# Side-chain edits to a minibinder against an NlpC/P60 protein

The starting design was a 71-residue minibinder made of several strands and a helix. It could not be placed with confidence anywhere on its target, an NlpC/P60 domain-containing protein from Streptosporangiaceae. All structures and binding outcomes here were predicted by computation, and none was measured.

Target sequence: MPLKPIGAAEPARPGDPLTKSEPIPRPKDTPGQSAHSTPSDPTRPSTTETKRGQKAAEAALDQLGTAFSWGGGSATGPTRGIGRGSDTVGFDCSGLTLHAWAKAGVELGHYTGTQFRQGRRITLADLQVGDLVFFGGEDRDPTHVGLYIGEGIMVHAPKSGEVVKKTNFMDSSYYRPRYRGAVRP

Starting binder sequence: QRLIIKGYVLLSAKRFYVPDFKQWYYDFIFQRGKKVVTLFYPAAGENLDIEEIISALKSVIELFVKDEKLQ

Co-folded model of the target and the binder:
Amino acid sequence: MPLKPIGAAEPARPGDPLTKSEPIPRPKDTPGQSAHSTPSDPTRPSTTETKRGQKAAEAALDQLGTAFSWGGGSATGPTRGIGRGSDTVGFDCSGLTLHAWAKAGVELGHYTGTQFRQGRRITLADLQVGDLVFFGGEDRDPTHVGLYIGEGIMVHAPKSGEVVKKTNFMDSSYYRPRYRGAVRP
Amino acid sequence: QRLIIKGYVLLSAKRFYVPDFKQWYYDFIFQRGKKVVTLFYPAAGENLDIEEIISALKSVIELFVKDEKLQ
């Protein structure tokens, strides 16, 4: 695979036709305070947004060690997969992220391409815990998704024969050159 | 090959090897209008039951169609 630089400062891959139909531009997510919090610096991230991402990450981390199963995963937990996954209870990549975000009250589709379009585009520099990170597919829909937990690390269901695990995708010779961007559901 | 699932037409069913994973995959490409869906399906080598694979893909495409309504 070519050794391409990756990062927030580097342009995204050109022209995936399936990604050109972008959702409505991200609304400003700095709502007024609704709890006993004091008024704050307008640059502070939304408390609600941060809590949802943290809850999704906790749900994904709770699944460390669960088997990969193609077509597996649901809002409530691991499931028997489909086809080659039909004899294994577990998650595929998008089934894990679907499960994690369901625990935070957000319903995701069970397809990487759907999830790639279910939220706001997030630059590499603005990644926060809970963001979905996408890989592969070149100019088509991504073929892999993970859930960011900070410091260049994702929780993901990688492939048959493995388990839900942490991977530093920023240091990976496989994932880094295949990075497609991030979405905050 | 003219497999159609919920209005998606199968365009491609190429097999390829991913050396980093030591794993064969199918790269299935379906199209409905301007929408294109890619499904990576792990292959167990040369001994594949095509009918089982088609049945699994039908189930996954049905989920994809449901997810489109979630927009």

Each trial was made from, and compared with, the best design so far, called the template. The starting design was the first template.

## Trial 1: Asp27 to Glu and Leu39 to Ile

Binder Asp27, in the third strand, became the longer Glu, and Leu39, in the fourth, became its isomer Ile. Without a reliable starting pose, neither old residue could be assigned contacts. Upon these edits, the complex was predicted to form about as readily as before.

Glu27 only grazed target Arg13, while Ile39 lay against target Trp70. Both edits preserved the original chemistry and perhaps offered too little that was new. The template was unchanged.

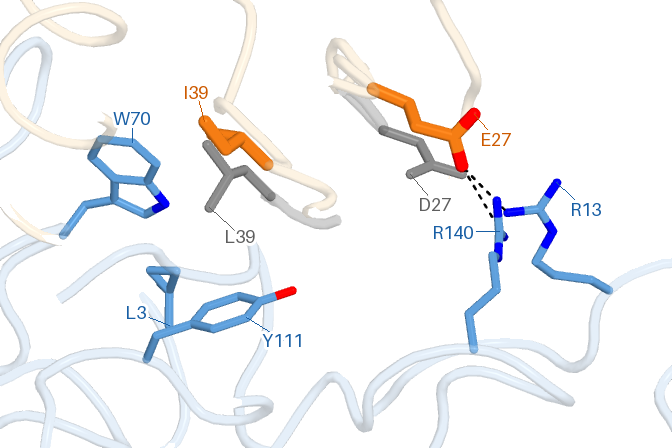
Leu39 to Ile and Asp27 to Glu, with old side chains in gray, new ones in orange, and target residues including Arg13, Trp70, Tyr111 and Arg140 in blue. These views use one predicted model apiece and draw its polar contacts as dashes; only those that persist from model to model count as bonds in the text.

## Trial 2: Asp20 to Tyr and Phe40 to His

Asp20, in a binder loop, became Tyr, and Phe40, in the fourth strand, became His. Again, the old residues had no dependable contacts. Together, the edits appeared to improve predicted binding greatly.

Tyr20 rested against target Tyr174 and Tyr175. His40 touched target Thr143 and made a backbone hydrogen bond to target Trp70. An aromatic ring plausibly suited the target's tyrosines better than a charged carboxylate, but neither edit was tried alone, so the gain belonged to the pair. Both entered the template.

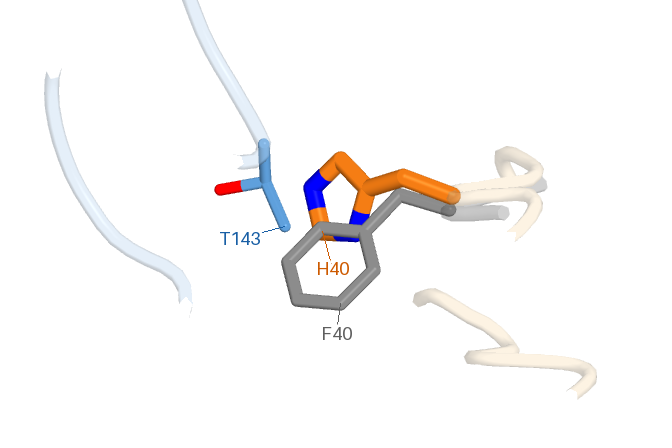
Binder Phe40 to His, shown with target Thr143.

## Trial 3: Phe21 to Val

Binder loop residue Phe21, which lay against target Lys159 and Tyr174, became Val. In the model, this rendered the binder less sticky toward the target.

Val21 still touched Lys159 and made a backbone hydrogen bond to it, but no longer reached Tyr174. The binder shifted, and its Glu52 gained a hydrogen bond to the backbone of target Arg84. These bonds apparently could not make up for the broad surface of the ring. Phe21 was retained.

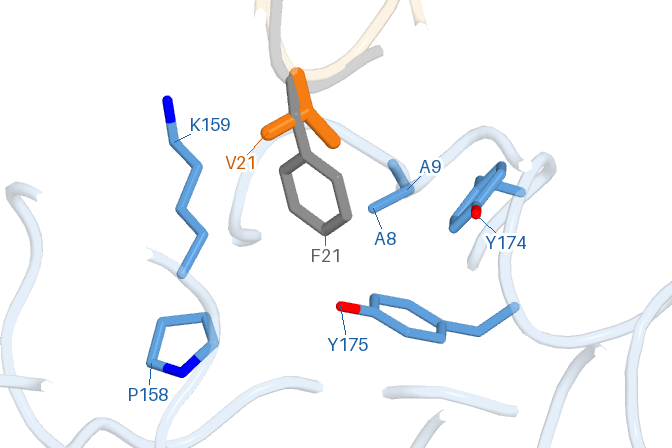
Binder Phe21 to Val, with target residues including Pro158, Lys159, Tyr174 and Tyr175.

## Trial 4: Phe64 to Val

Phe64, on the binder's helix and in contact with target Tyr111, became Val. Upon this edit, the modelled complex formed about as readily as the template's.

Val64 still met Tyr111. As the pose adjusted, binder Glu52, Asp67 and Leu70 reached target Gly83, Gly109 and Glu107, respectively. A smaller nonpolar group seemed sufficient here, but the edit was not adopted in this trial.

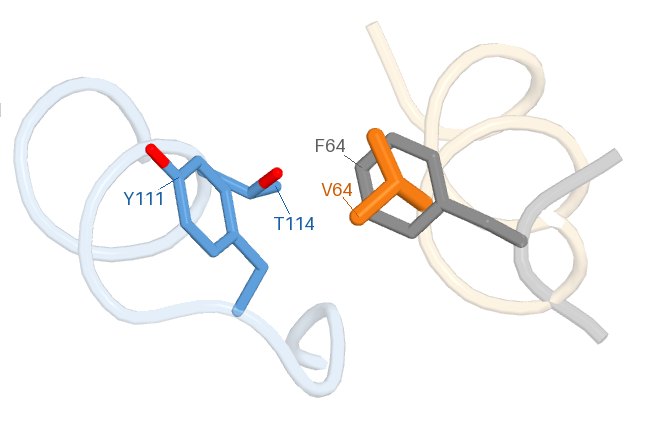
Binder Phe64 to Val, beside target Tyr111 and Thr114.

## Trial 5: Leu63 to Arg

Binder helix residue Leu63, which only brushed target Ile82, became Arg. This edit appeared to improve computed binding by a large margin.

Arg63 lay along target His110 and hydrogen-bonded both to it and to the backbone of target Gly71. The binder moved, bringing its Leu70 against target Glu107. Arginine carries hydrogen-bond donors at the end of a long chain, which probably let it engage polar groups that leucine could not. The edit was carried forward.

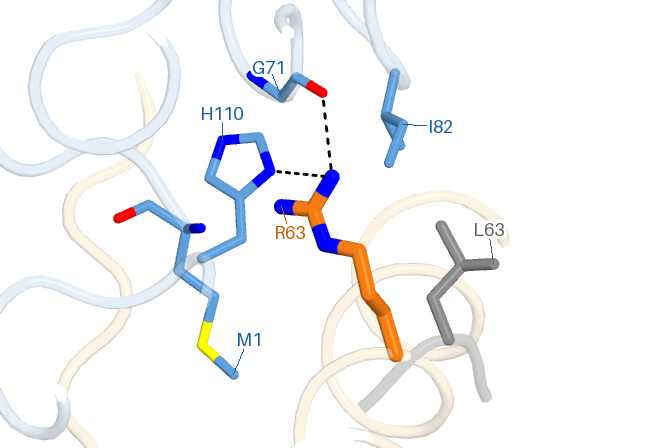
Binder Leu63 to Arg, with target Met1, Gly71, Ile82 and His110.

## Trial 6: Ser59 to Ile

Ser59, a binder helix residue touching target Ile82, became Ile. The edit left the binder's predicted stickiness about where it had been.

Ile59 touched the same residue, and binder Asp67 picked up a contact with target Gly109. Pairing isoleucines can bury nonpolar surface, and the contacts did not explain why that brought no benefit here. Ser59 stayed.

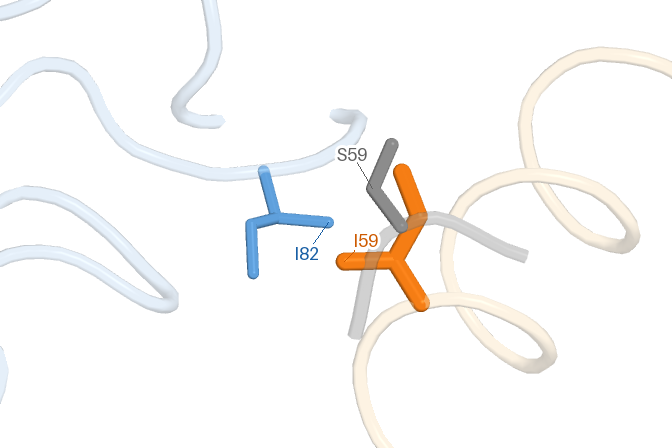
Binder Ser59 to Ile, next to target Ile82.

## Trial 7: Phe64 to Val

Binder Phe64, still against target Tyr111, was changed to Val on the template that now held Arg63. The complex was predicted to form about as readily with the edit as without it.

Val64 kept the contact. Binder Leu39 also reached Tyr111, while binder Tyr20 and Asp67 met target Tyr175 and Gly109, respectively. As before, the ring seemed dispensable, and additional contacts did not amount to an advantage. The template remained as it was.

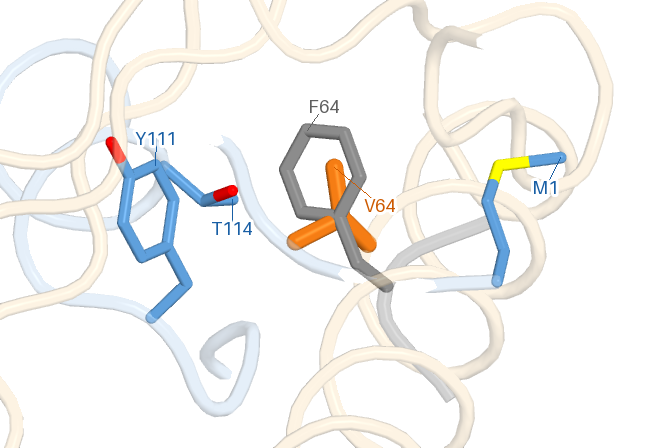
Binder Phe64 to Val, with target Met1, Tyr111 and Thr114.

## Trial 8: Leu48 to Asp and Phe64 to Val

Binder loop residue Leu48, which had no consistent target partner, became Asp, while Phe64, against target Tyr111, became Val. The pair appeared to improve modelled binding.

Asp48 formed a salt bridge with target Arg84, and Val64 stayed on Tyr111. In the altered pose, target Arg140 gained a salt bridge with binder Asp27 and a hydrogen bond with binder Thr38. Binder Leu39 met Tyr111, and binder Val60 left target Ile82.

Because Val64 alone had made little difference on this same template, the likely source of the gain was Asp48, placing a negative charge by a positive one. It might still have needed Val64 alongside it. Both edits entered the template.

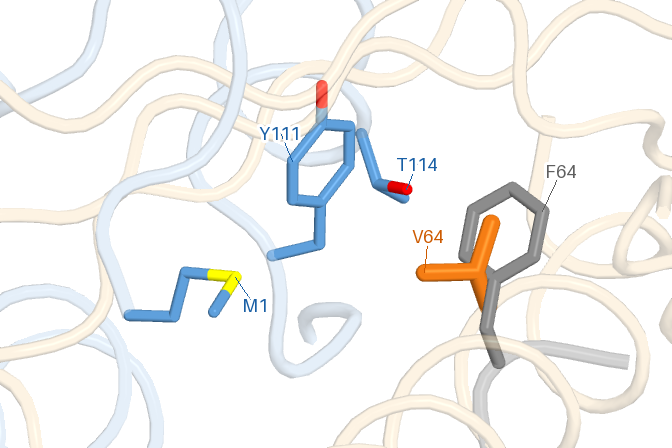
Binder Phe64 to Val, shown near target Met1, Tyr111 and Thr114.

## Trial 9: Asp27 to Glu and Pro42 to Tyr

Binder Asp27, salt-bridged to target Arg140, became Glu. Pro42, in the fourth strand against target Trp70 and Arg84, became Tyr. These edits made the binder neither clearly more nor less sticky in the prediction.

The pose changed, Glu27 had no lasting contact, and binder Thr38 lost its bond to Arg140. Tyr42 kept proline's partners, added a backbone hydrogen bond to Arg84, and touched and hydrogen-bonded to target Ser160. Gains at one position may have offset losses at the other. Neither edit was kept.

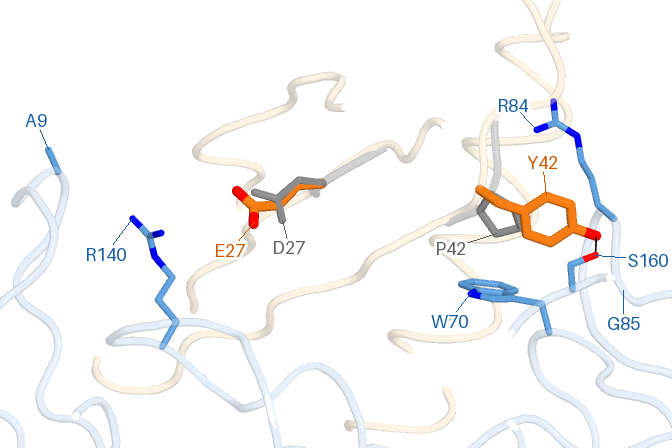
Binder Pro42 to Tyr and Asp27 to Glu, with target residues including Trp70, Arg84, Arg140 and Ser160.

## Trial 10: Phe16 to Tyr and Phe21 to Ile

Binder Phe16, in the second strand with no regular target contact, became Tyr. Phe21, by now touching target Arg13, Pro14, Lys159 and Tyr174, became Ile. Upon these edits, the computed complex formed less readily.

Tyr16 found no partner either. Ile21 kept Lys159 and Tyr174, with a backbone hydrogen bond to the former, but lost Arg13 and Pro14. As the binder moved, its Ala43 gained a backbone hydrogen bond to target Arg84, while its Asp48 lost the salt bridge to that residue and its Thr38 lost the bond to target Arg140. Given trial 3, losing the ring at position 21 was the likelier cause, although the edits were not separated. Both were dropped.

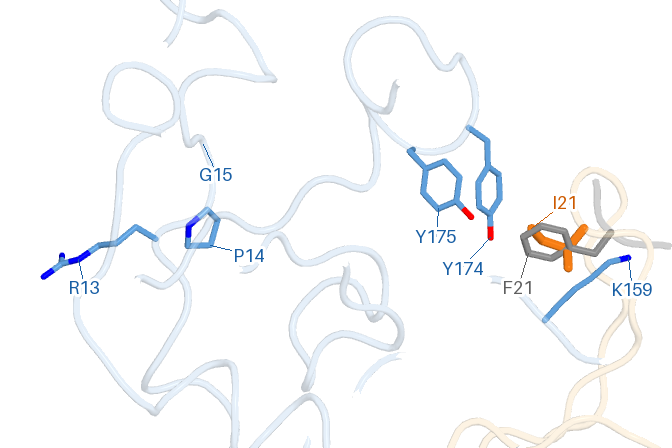
Binder Phe21 to Ile, with target residues including Arg13, Pro14, Lys159 and Tyr174.

## Trial 11: Lys14 to Trp

Lys14, in the binder's second strand and only skimming target Gly7, became Trp. The edit appeared to have little effect on predicted binding.

The pose moved, but Trp14 made no persistent target contact. This position probably lay too far toward the margin for a large ring to matter, and the template kept Lys14.

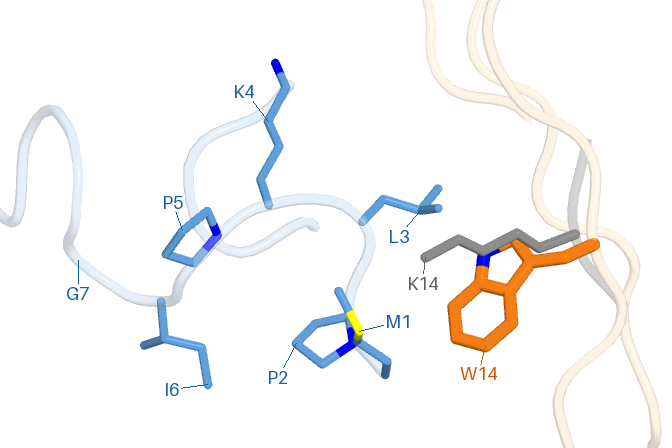
Binder Lys14 to Trp, with the target segment from Met1 to Gly7.

## Trial 12: Ala56 to Tyr

Binder helix residue Ala56, in light contact with target Trp70, Ile82 and Gly83, became Tyr. By the computed result, this rendered the binder less sticky.

Tyr56 pressed against Trp70 and Ile82, and the binder repositioned. Its Tyr25 reached Trp70, but its Tyr41 and Val60 lost contact with that residue, and His40 lost its backbone hydrogen bond there. The bulky ring seemed to displace an arrangement for which alanine had left room. Ala56 was retained.

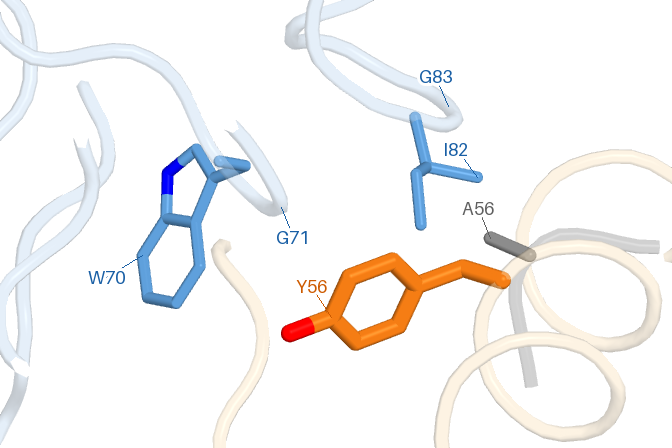
Binder Ala56 to Tyr, with target Trp70, Gly71, Ile82 and Gly83.

## Trial 13: Phe21 to Val

Binder Phe21, against target Arg13, Pro14, Lys159 and Tyr174, was changed to Val on the current template. Upon this edit, the complex was expected to form less readily.

In a shifted pose, Val21 held only Lys159, through packing and a backbone hydrogen bond. Together with trials 3 and 10, this suggested that short, branched side chains could not span the target loops as phenylalanine did. The edit was discarded.

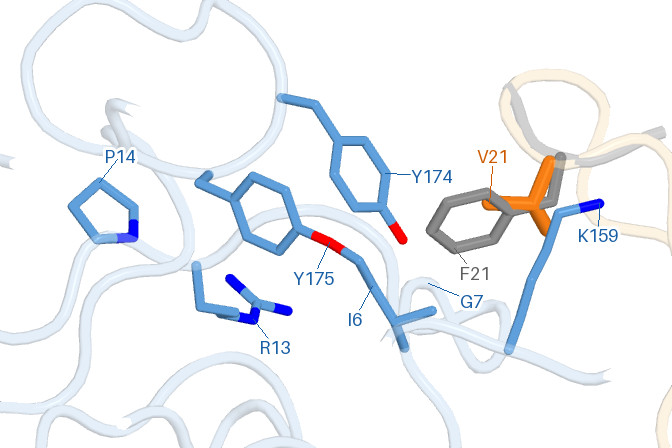
Binder Phe21 to Val, with target residues including Arg13, Pro14, Lys159 and Tyr174.

## Trial 14: Glu46 to Val and Gln71 to Lys

Binder loop residue Glu46, which grazed target Met1, became Val. The terminal Gln71, which touched target Thr114 and hydrogen-bonded to target Arg117, became Lys. The edits appeared to leave modelled binding essentially unchanged.

The binder shifted, Val46 had no stable partner, and Lys71 only brushed target Gln118. The lost hydrogen bond may have been worth little at a chain end, where mobility and water often weaken such contacts. Neither edit was adopted.

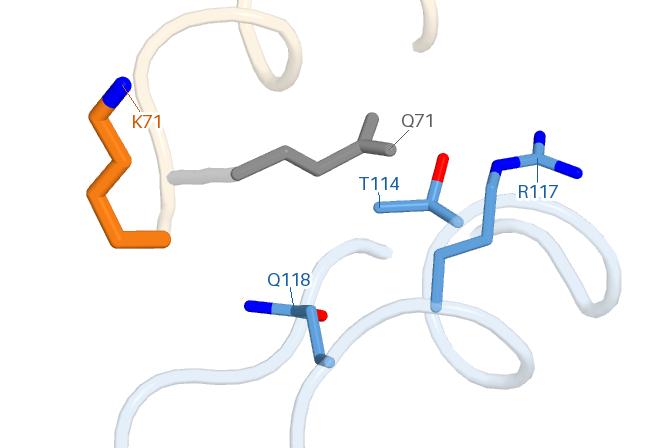
Binder Gln71 to Lys, with target Thr114, Arg117 and Gln118.

## Trial 15: Val37 to Ile and His40 to Glu

In the binder's fourth strand, Val37 became Ile and His40 became Glu. Val37 had touched target Tyr111, while His40 had touched target Glu10 and Thr143 and made its backbone hydrogen bond to target Trp70. The resulting binder was predicted to be about as sticky as the template.

Despite a change in pose, Ile37 stayed on Tyr111. Glu40 lost Glu10 but kept Thr143 and the bond to Trp70. A backbone bond does not require a particular side chain, which may explain the tolerance. The template was unchanged.

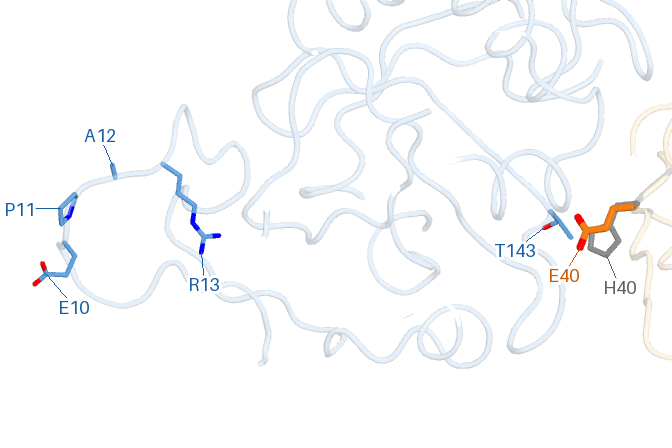
Binder His40 to Glu, with target residues including Glu10, Arg13 and Thr143.

## Trial 16: Leu39 to Tyr and Asp67 to Leu

Binder strand residue Leu39, against target Tyr111, became Tyr. Helix residue Asp67, which touched target Gly109 and hydrogen-bonded to the backbone of target His110, became Leu. Upon these edits, the modelled complex formed about as readily as before.

Tyr39 reached target Trp70 as well as Tyr111. Leu67 gave up the hydrogen bond and lay against target Gly109 and Thr114. With the accompanying shift, binder Ala56 met target Ile82 and binder Leu70 left target Glu107. New packing may have balanced the losses, and neither edit was kept.

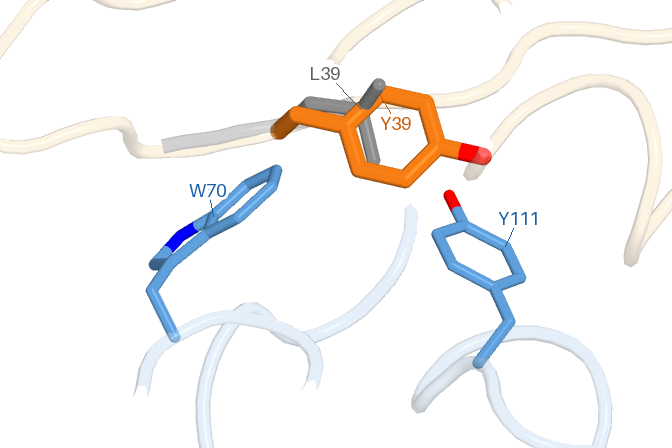
Binder Leu39 to Tyr, with target Trp70 and Tyr111.

## The overall best design

The best design was the template from trial 8, predicted to bind far better than the start and with a confidently modelled interface. It carried Asp20 to Tyr, Phe40 to His, Leu48 to Asp, Leu63 to Arg and Phe64 to Val.

Final binder sequence: QRLIIKGYVLLSAKRFYVPYFKQWYYDFIFQRGKKVVTLHYPAAGENDDIEEIISALKSVIERVVKDEKLQ

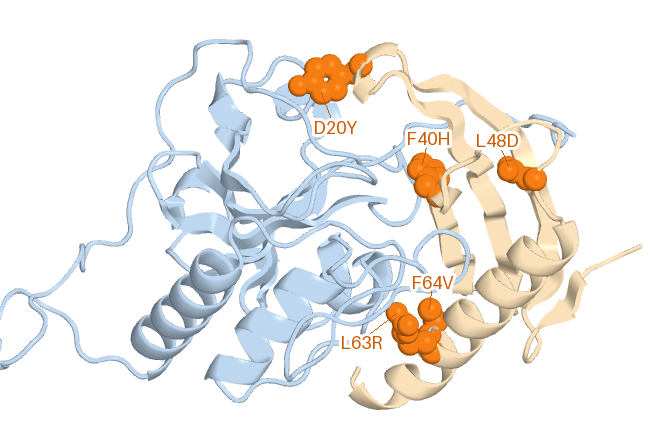
The whole final complex, with the target in pale blue, the binder in pale orange, and side chains that differ from the start as orange spheres.

## What this target wants from a binder

The predictions favored a binder that laid its fourth strand and helix against the target loops around Trp70 and Tyr111, with backbone hydrogen bonds from binder positions 40 and 38, respectively. They most clearly favored Arg at binder position 63, a long hydrogen-bond donor reaching target Gly71 and His110. An acid at binder position 48, facing target Arg84, was also favored, though tested only with Val64.

In the binder loop facing target Tyr174, the predictions preferred the broad ring of Phe21. Neighboring Tyr20 came with a large gain shared with His40, and the later tolerance of Glu40 suggested that histidine itself was not essential.

The edits to avoid were shrinking binder position 21 to a branched aliphatic residue and putting a bulky ring at position 56, beside target Trp70. Binder position 64 accepted Phe or Val, and larger nonpolar residues at 14 or 59 added nothing evident. Overall, the predictions favored side chains matched in reach, charge and shape to their target partners, with the packing around Trp70 left intact.